# Side-chain preferences in a minibinder against MsrB

The target was peptide methionine sulfoxide reductase MsrB from Acinetobacter baumannii.

Target sequence: MGKVNKTDREWQRELSPEEYRITRQKGTEPAFTGQYWNTKQHGTYVCRCCGAELFSSDAKYDSGCGWPSFFRPLNGSVIDEHEDLTHGMVRTEIVCHDCEAHLGHVFEDGPQPTGLRYCVNSASLQLKTQEKNDEETYP

Starting binder sequence: GELERLKRMAREQFREMEARVRELLEEGLDAGLRYMERRFAEVEKENPKLAKIMMDAKAYFIDWIYEQYELVKAAR

Every structure and every effect on binding described here was computed from a predicted interface rather than measured.

## Positions facing the target's Trp67 and Phe32

The first candidate carried Tyr60→Thr in binder helix 3. The tyrosine had lain against target Thr28, Trp67, His105, Phe107 and Cys119, hydrogen bonding to the backbones of His105 and Cys119. The variant was predicted to associate less readily than the starting design, which remained the baseline. Its placement was uncertain, so the loss of those contacts was only a plausible cause.

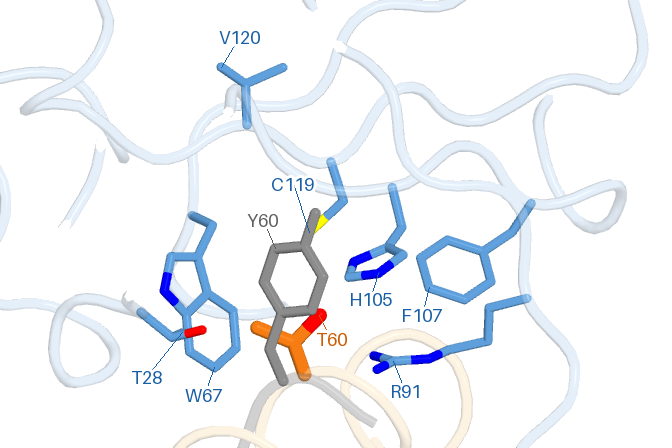
Binder Tyr60→Thr, with the old side chain in gray, the new in orange, and target residues including Trp67, His105 and Phe107 in blue. The close-ups each come from a single predicted structure, whose polar contacts are dashed; the text goes by what most predictions agree on, which may be fewer bonds.

In binder helix 1, Arg11→Met replaced a side chain resting on target Phe32 and Trp37. The change left predicted affinity about the same and was not kept. No reliable geometry emerged, although methionine may have mimicked arginine's long nonpolar stem.

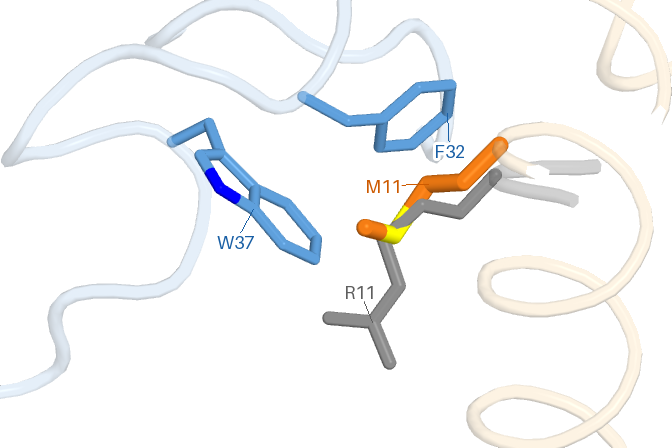
Binder Arg11→Met beside target Phe32 and Trp37.

Tyr60→Arg put a flexible, charged side chain where the binder's ring had met target Trp67, His105 and Phe107. Computed binding was probably weakened relative to the baseline, and tyrosine stayed. The complex could not be modelled with confidence, but a charge may have been costly to bury there.

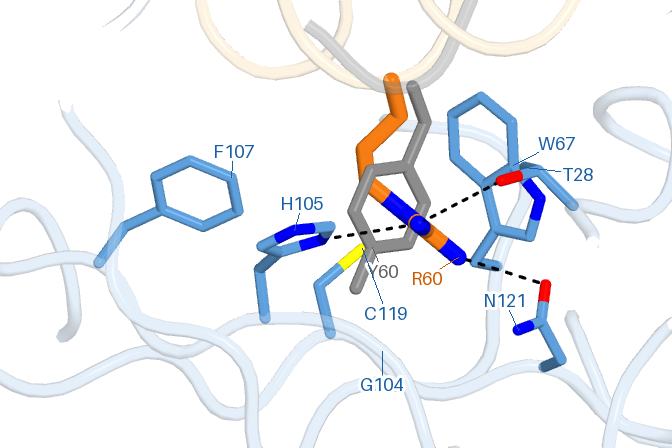
Binder Tyr60→Arg near target Trp67, His105, Phe107 and Cys119.

Phe14→Thr removed a ring in binder helix 1 that touched target Phe32. This candidate was expected to associate about as readily as the baseline and was set aside. Threonine still reached Phe32, suggesting that the contact did not require an aromatic partner.

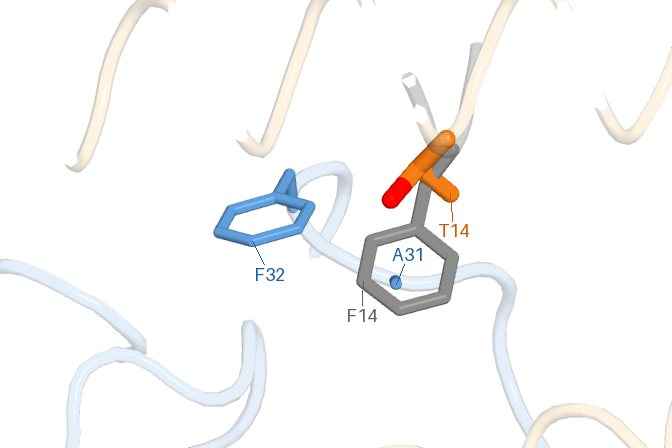
Binder Phe14→Thr beside target Ala31 and Phe32.

## Around the target's Asp62–Trp67 loop

Glu18→Asn/Asp56→Leu altered binder helices 1 and 3 together. Glu18 had only grazed target Pro30 and Ala31, while Asp56 had contacted target Cys65 and Arg117, close to the similarly charged Asp109. The pair increased predicted affinity and became the baseline. Asn18 brushed target Pro30, Leu56 kept the packing and formed a backbone hydrogen bond to target Arg117, and binder Asp63 gained a hydrogen bond to target Thr28. Relief of charge repulsion was a reasonable explanation, but neither substitution was tested alone.

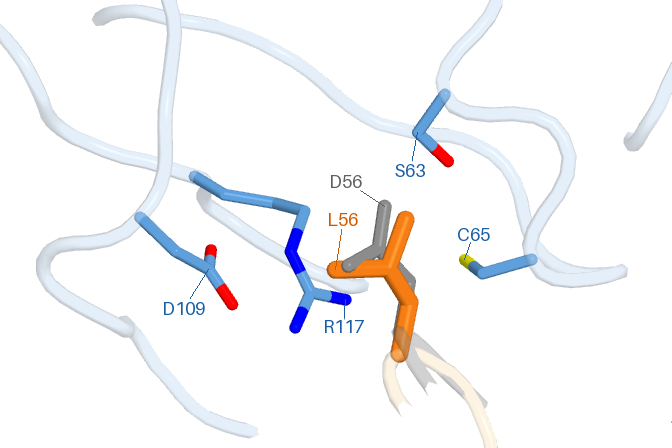
Binder Asp56→Leu among target Ser63, Cys65, Asp109 and Arg117.

Ala57→Ile enlarged a residue in binder helix 3 that sat against target Trp67. Computed binding was essentially unchanged, so alanine remained. Isoleucine also reached target Phe32 and Cys65, but binder Ala10 lost its packing, and hydrogen bonds to target Cys119 and Thr28 disappeared. The gains and losses may have cancelled.

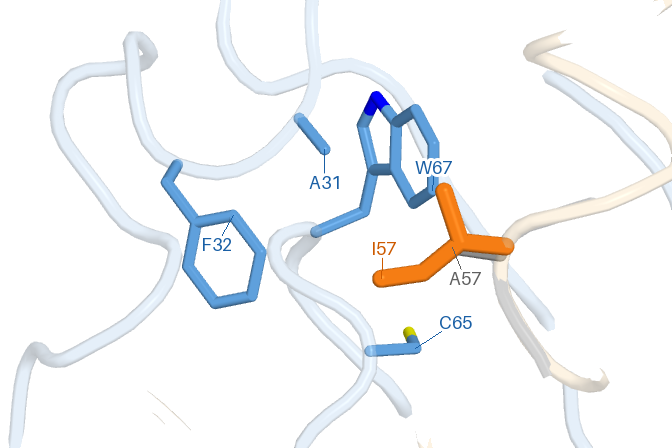
Binder Ala57→Ile near target Phe32, Cys65 and Trp67.

Ala10→Ser added a hydroxyl where binder helix 1 met target Phe32. The variant was predicted to associate more readily than the baseline and replaced it. Serine made only glancing contact with target Gly64, which did not explain the gain, though a small polar group may have suited the nearby loop backbone.

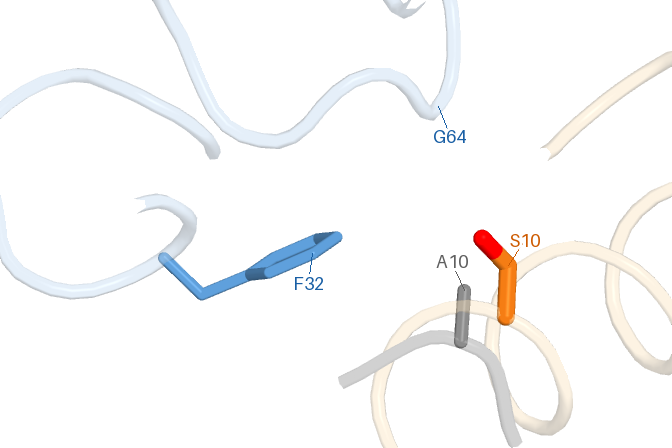
Binder Ala10→Ser with target Phe32 and Gly64.

Arg11→Val shortened the binder side chain spanning target Phe32 and Trp37. It decreased predicted affinity and was dropped. Valine reached only Phe32, while binder Asp63 and Glu67 lost hydrogen bonds to target Thr28 and binder Trp64 left target Pro30. Since methionine had been tolerated, short reach or branching near the backbone seemed a likelier cause than lost charge.

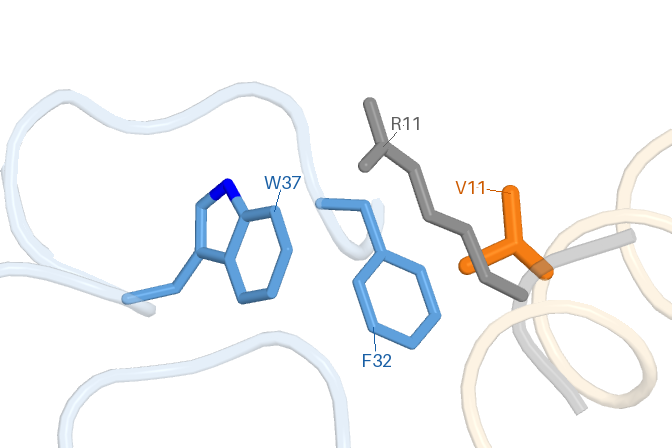
Binder Arg11→Val beside target Phe32 and Trp37.

Lys7→Tyr replaced a residue in binder helix 1 that touched target Gly64 and held target Asp62 through packing, a salt bridge and a hydrogen bond to its backbone. Modelled binding weakened relative to the baseline, so lysine was retained. Tyrosine preserved the hydrogen bond and packing and also reached target Ser63, but could not form the salt bridge. A flexible cation apparently suited this acidic site better than a ring.

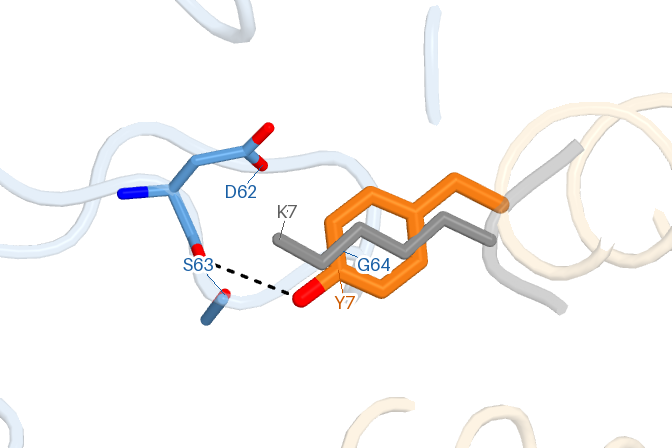
Binder Lys7→Tyr alongside target Asp62, Ser63 and Gly64.

Leu56→Thr shortened a binder side chain then lying against target Ser63, Cys65 and Arg117. In the prediction, this candidate probably associated less readily than the baseline, and it was not adopted. The backbone hydrogen bond to Arg117 survived but the packing did not, suggesting that threonine's shape fitted this surface poorly.

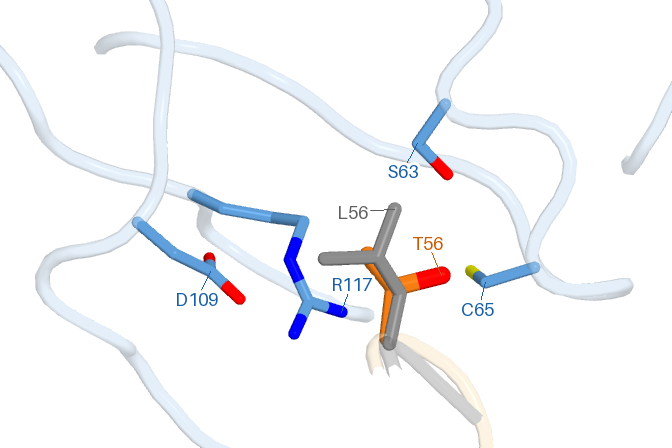
Binder Leu56→Thr among target Ser63, Cys65, Asp109 and Arg117.

## Binder helix 3 against the target's Trp67 and His87

Tyr60→Thr was next made in a binder carrying Ser10, Asn18 and Leu56, where tyrosine still contacted target Thr28, Trp67, His105, Phe107 and Cys119. Here the change increased predicted affinity and was carried forward. Threonine packed only against Trp67, and binder Leu56 lost its packing with target Ser63 and Arg117. However, binder Phe14 and Asn18 engaged target Ala31, the latter by hydrogen bonding to its backbone, and binder Trp64 reached target Thr28. The smaller residue may have let the binder settle differently. As the same substitution had harmed the starting design in the predictions, its value evidently depended on the intervening changes.

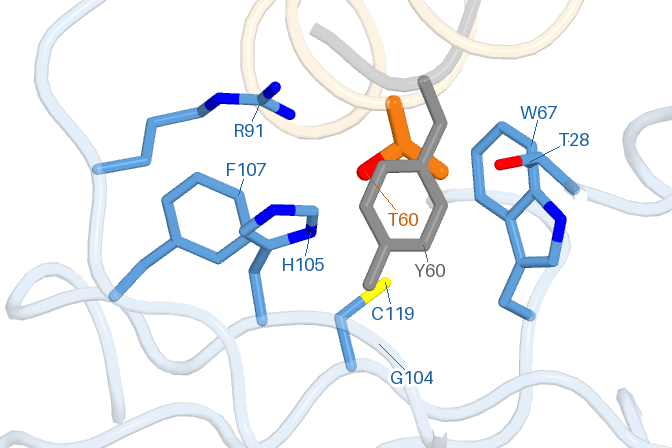
Binder Tyr60→Thr near target Thr28, Trp67, His105, Phe107 and Cys119.

Ala57→Gly removed a binder methyl group that touched target Cys65 and Trp67. Computed binding improved, giving a new baseline. Glycine scarcely met either residue, but binder Ser10 gained a hydrogen bond to the backbone of target Gly64 and binder Thr60 reached target Cys119, although binder Lys7 lost its salt bridge. Glycine usually destabilizes helices, but a closer approach may have outweighed that cost. Isoleucine's earlier neutrality argued against a simple size rule.

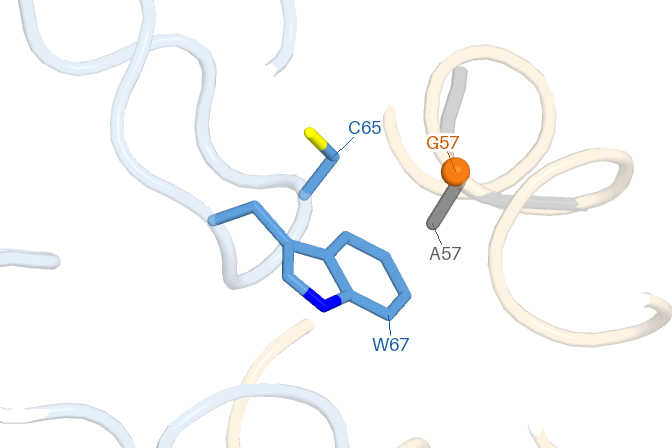
Binder Ala57→Gly beside target Cys65 and Trp67.

Phe61→Val/Tyr66→His changed two rings in binder helix 3, the first skimming target Trp67 and the second resting on target His87. The variant was expected to associate about as readily as the baseline and was not kept. Val61 remained marginal, while His66 kept the packing and hydrogen bonded to His87. Binder Asp63 lost its own hydrogen bond to that histidine, perhaps offsetting the gain.

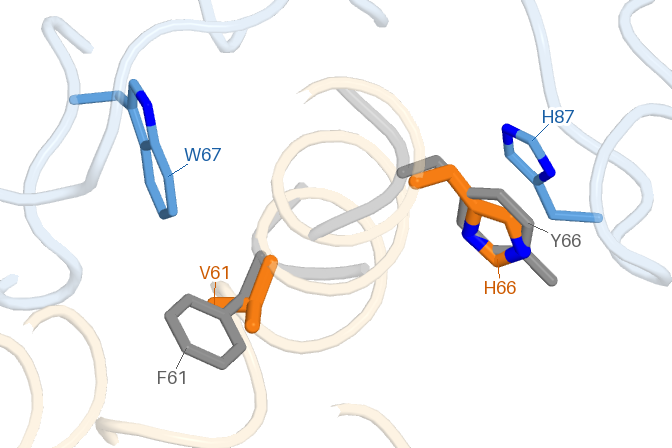
Binder Phe61→Val/Tyr66→His with target Trp67 and His87.

## Binder helix 1 along the target's Ala31–Trp37 loop

Arg11→Glu reversed the charge of the binder residue lying across target Phe32 and Trp37. The change did not appreciably alter predicted affinity, and arginine stayed. Glutamate maintained both contacts. Together with the methionine and valine results, this suggested that side-chain length and shape mattered more than charge.

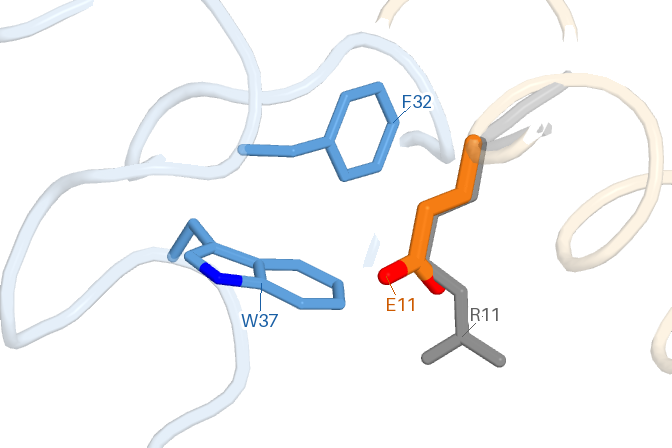
Binder Arg11→Glu beside target Phe32 and Trp37.

Ser10→Phe/Asn18→Trp replaced binder residues that hydrogen bonded to the backbones of target Gly64 and Ala31, respectively. Computed binding was greatly weakened relative to the baseline, and the pair was discarded. Both bonds vanished: Phe10 lay against target Phe32 and Cys65, and Trp18 found no consistent partner. Binder Thr60, Asp63 and Trp64 also lost packing contacts. Added bulk and missing hydrogen bonds may have disturbed the fit, but the substitutions' effects could not be separated.

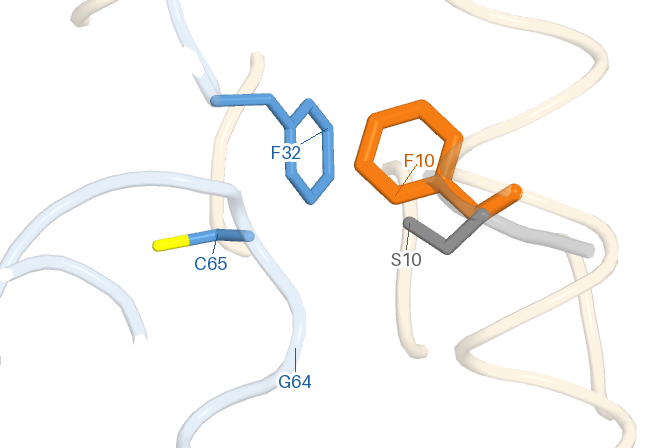
Binder Ser10→Phe among target Phe32, Gly64 and Cys65.

## The periphery of the interface

Lys45→Arg altered a residue in binder helix 2 that had no persistent contact with the target. The candidate was predicted to associate about as readily as the baseline and was set aside. Arginine likewise found no partner, which probably explained the lack of effect.

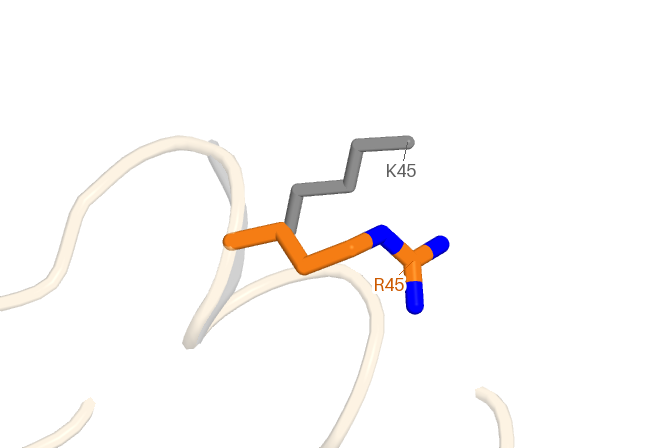
Binder Lys45→Arg, with no target residue near enough to be drawn.

Tyr66→Ser/Leu71→Glu replaced residues in binder helix 3 that leaned on target His87 and Arg21, respectively. Predicted affinity stayed about level, and the baseline stood. Both new side chains made only faint contact, while binder Ile62 reached target His87 and binder Ala59 reached target Met89. The original contacts were perhaps dispensable, or this repacking compensated for them.

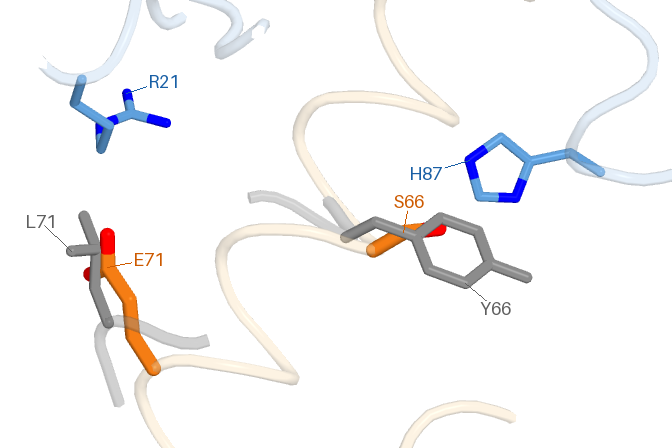
Binder Tyr66→Ser/Leu71→Glu with target Arg21 and His87.

## Packing near the target's Ala31 and Asp109

Phe14→Met exchanged the binder ring touching target Ala31 and Phe32 for a flexible nonpolar chain. Computed binding was essentially unchanged, and phenylalanine was retained. Methionine preserved both contacts, again suggesting a permissive position.

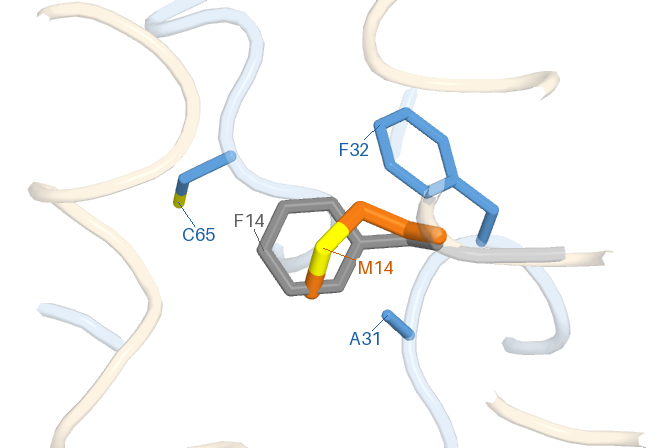
Binder Phe14→Met near target Ala31, Phe32 and Cys65.

Leu56→Asn placed an amide where the binder's leucine now touched target Asp109 and made a backbone hydrogen bond to target Arg117. The variant was expected to associate about as readily as the baseline and was not adopted. Asparagine kept both interactions. It branches at the same carbon as leucine, unlike threonine, so shape and the absence of negative charge may have mattered more than hydrophobicity.

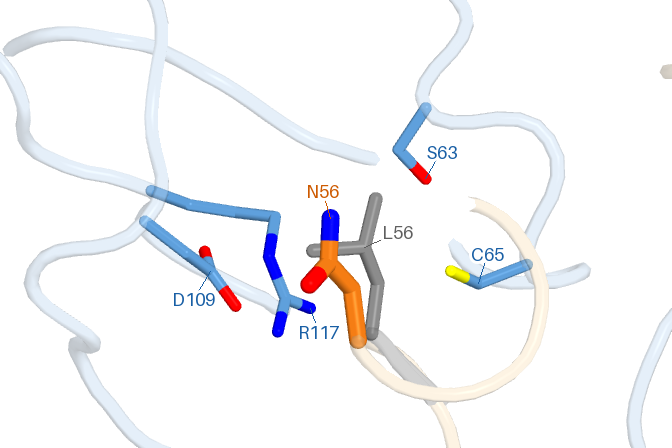
Binder Leu56→Asn among target Ser63, Cys65, Asp109 and Arg117.

## The interface as a whole

The best design carried Ala10→Ser/Glu18→Asn/Asp56→Leu/Ala57→Gly/Tyr60→Thr. It was predicted to bind far better than the starting design, and its interface was modelled with confidence.

Best binder sequence: GELERLKRMSREQFREMNARVRELLEEGLDAGLRYMERRFAEVEKENPKLAKIMMLGKATFIDWIYEQYELVKAAR

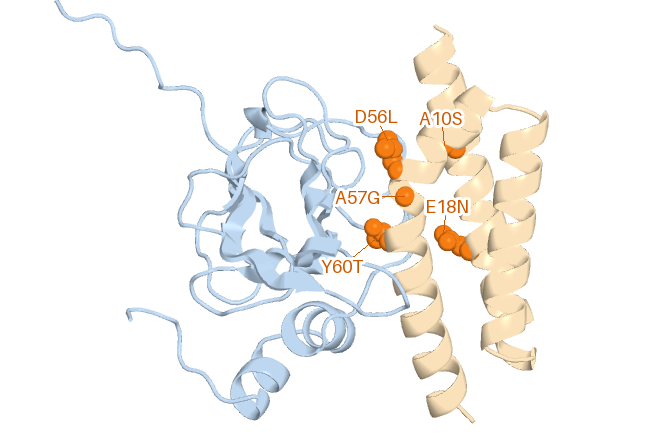
The whole complex, with the target in pale blue, the binder in pale orange and side chains that differ from the start as orange spheres.

On binder helix 1, the predictions favored lysine at position 7 beside target Asp62, a small polar serine at 10 beside target Gly64, and a long side chain at 11, regardless of charge, across target Phe32 and Trp37. Binder Asn18 supplied a hydrogen bond to the backbone of target Ala31, though its contribution was never isolated. Position 14 accepted phenylalanine, methionine or threonine.

On binder helix 3, they favored an uncharged leucine or asparagine at 56 near target Asp109 and Arg117, with glycine at 57 and threonine at 60 facing target Trp67. That threonine was preferred to tyrosine only in the binder already carrying Ser10, Asn18 and Leu56. Binder Asp63 and Glu67 formed salt bridges with target Arg91 and Arg21, respectively, and binder Trp64 covered target Thr28 to Pro30, but these positions were never varied. Binder positions 45, 61, 66 and 71 tolerated the substitutions tried.

The predictions disfavored binders with tyrosine at 7 or valine at 11, probably those with threonine at 56 or arginine at 60, and above all those with large aromatic side chains at 10 and 18 together.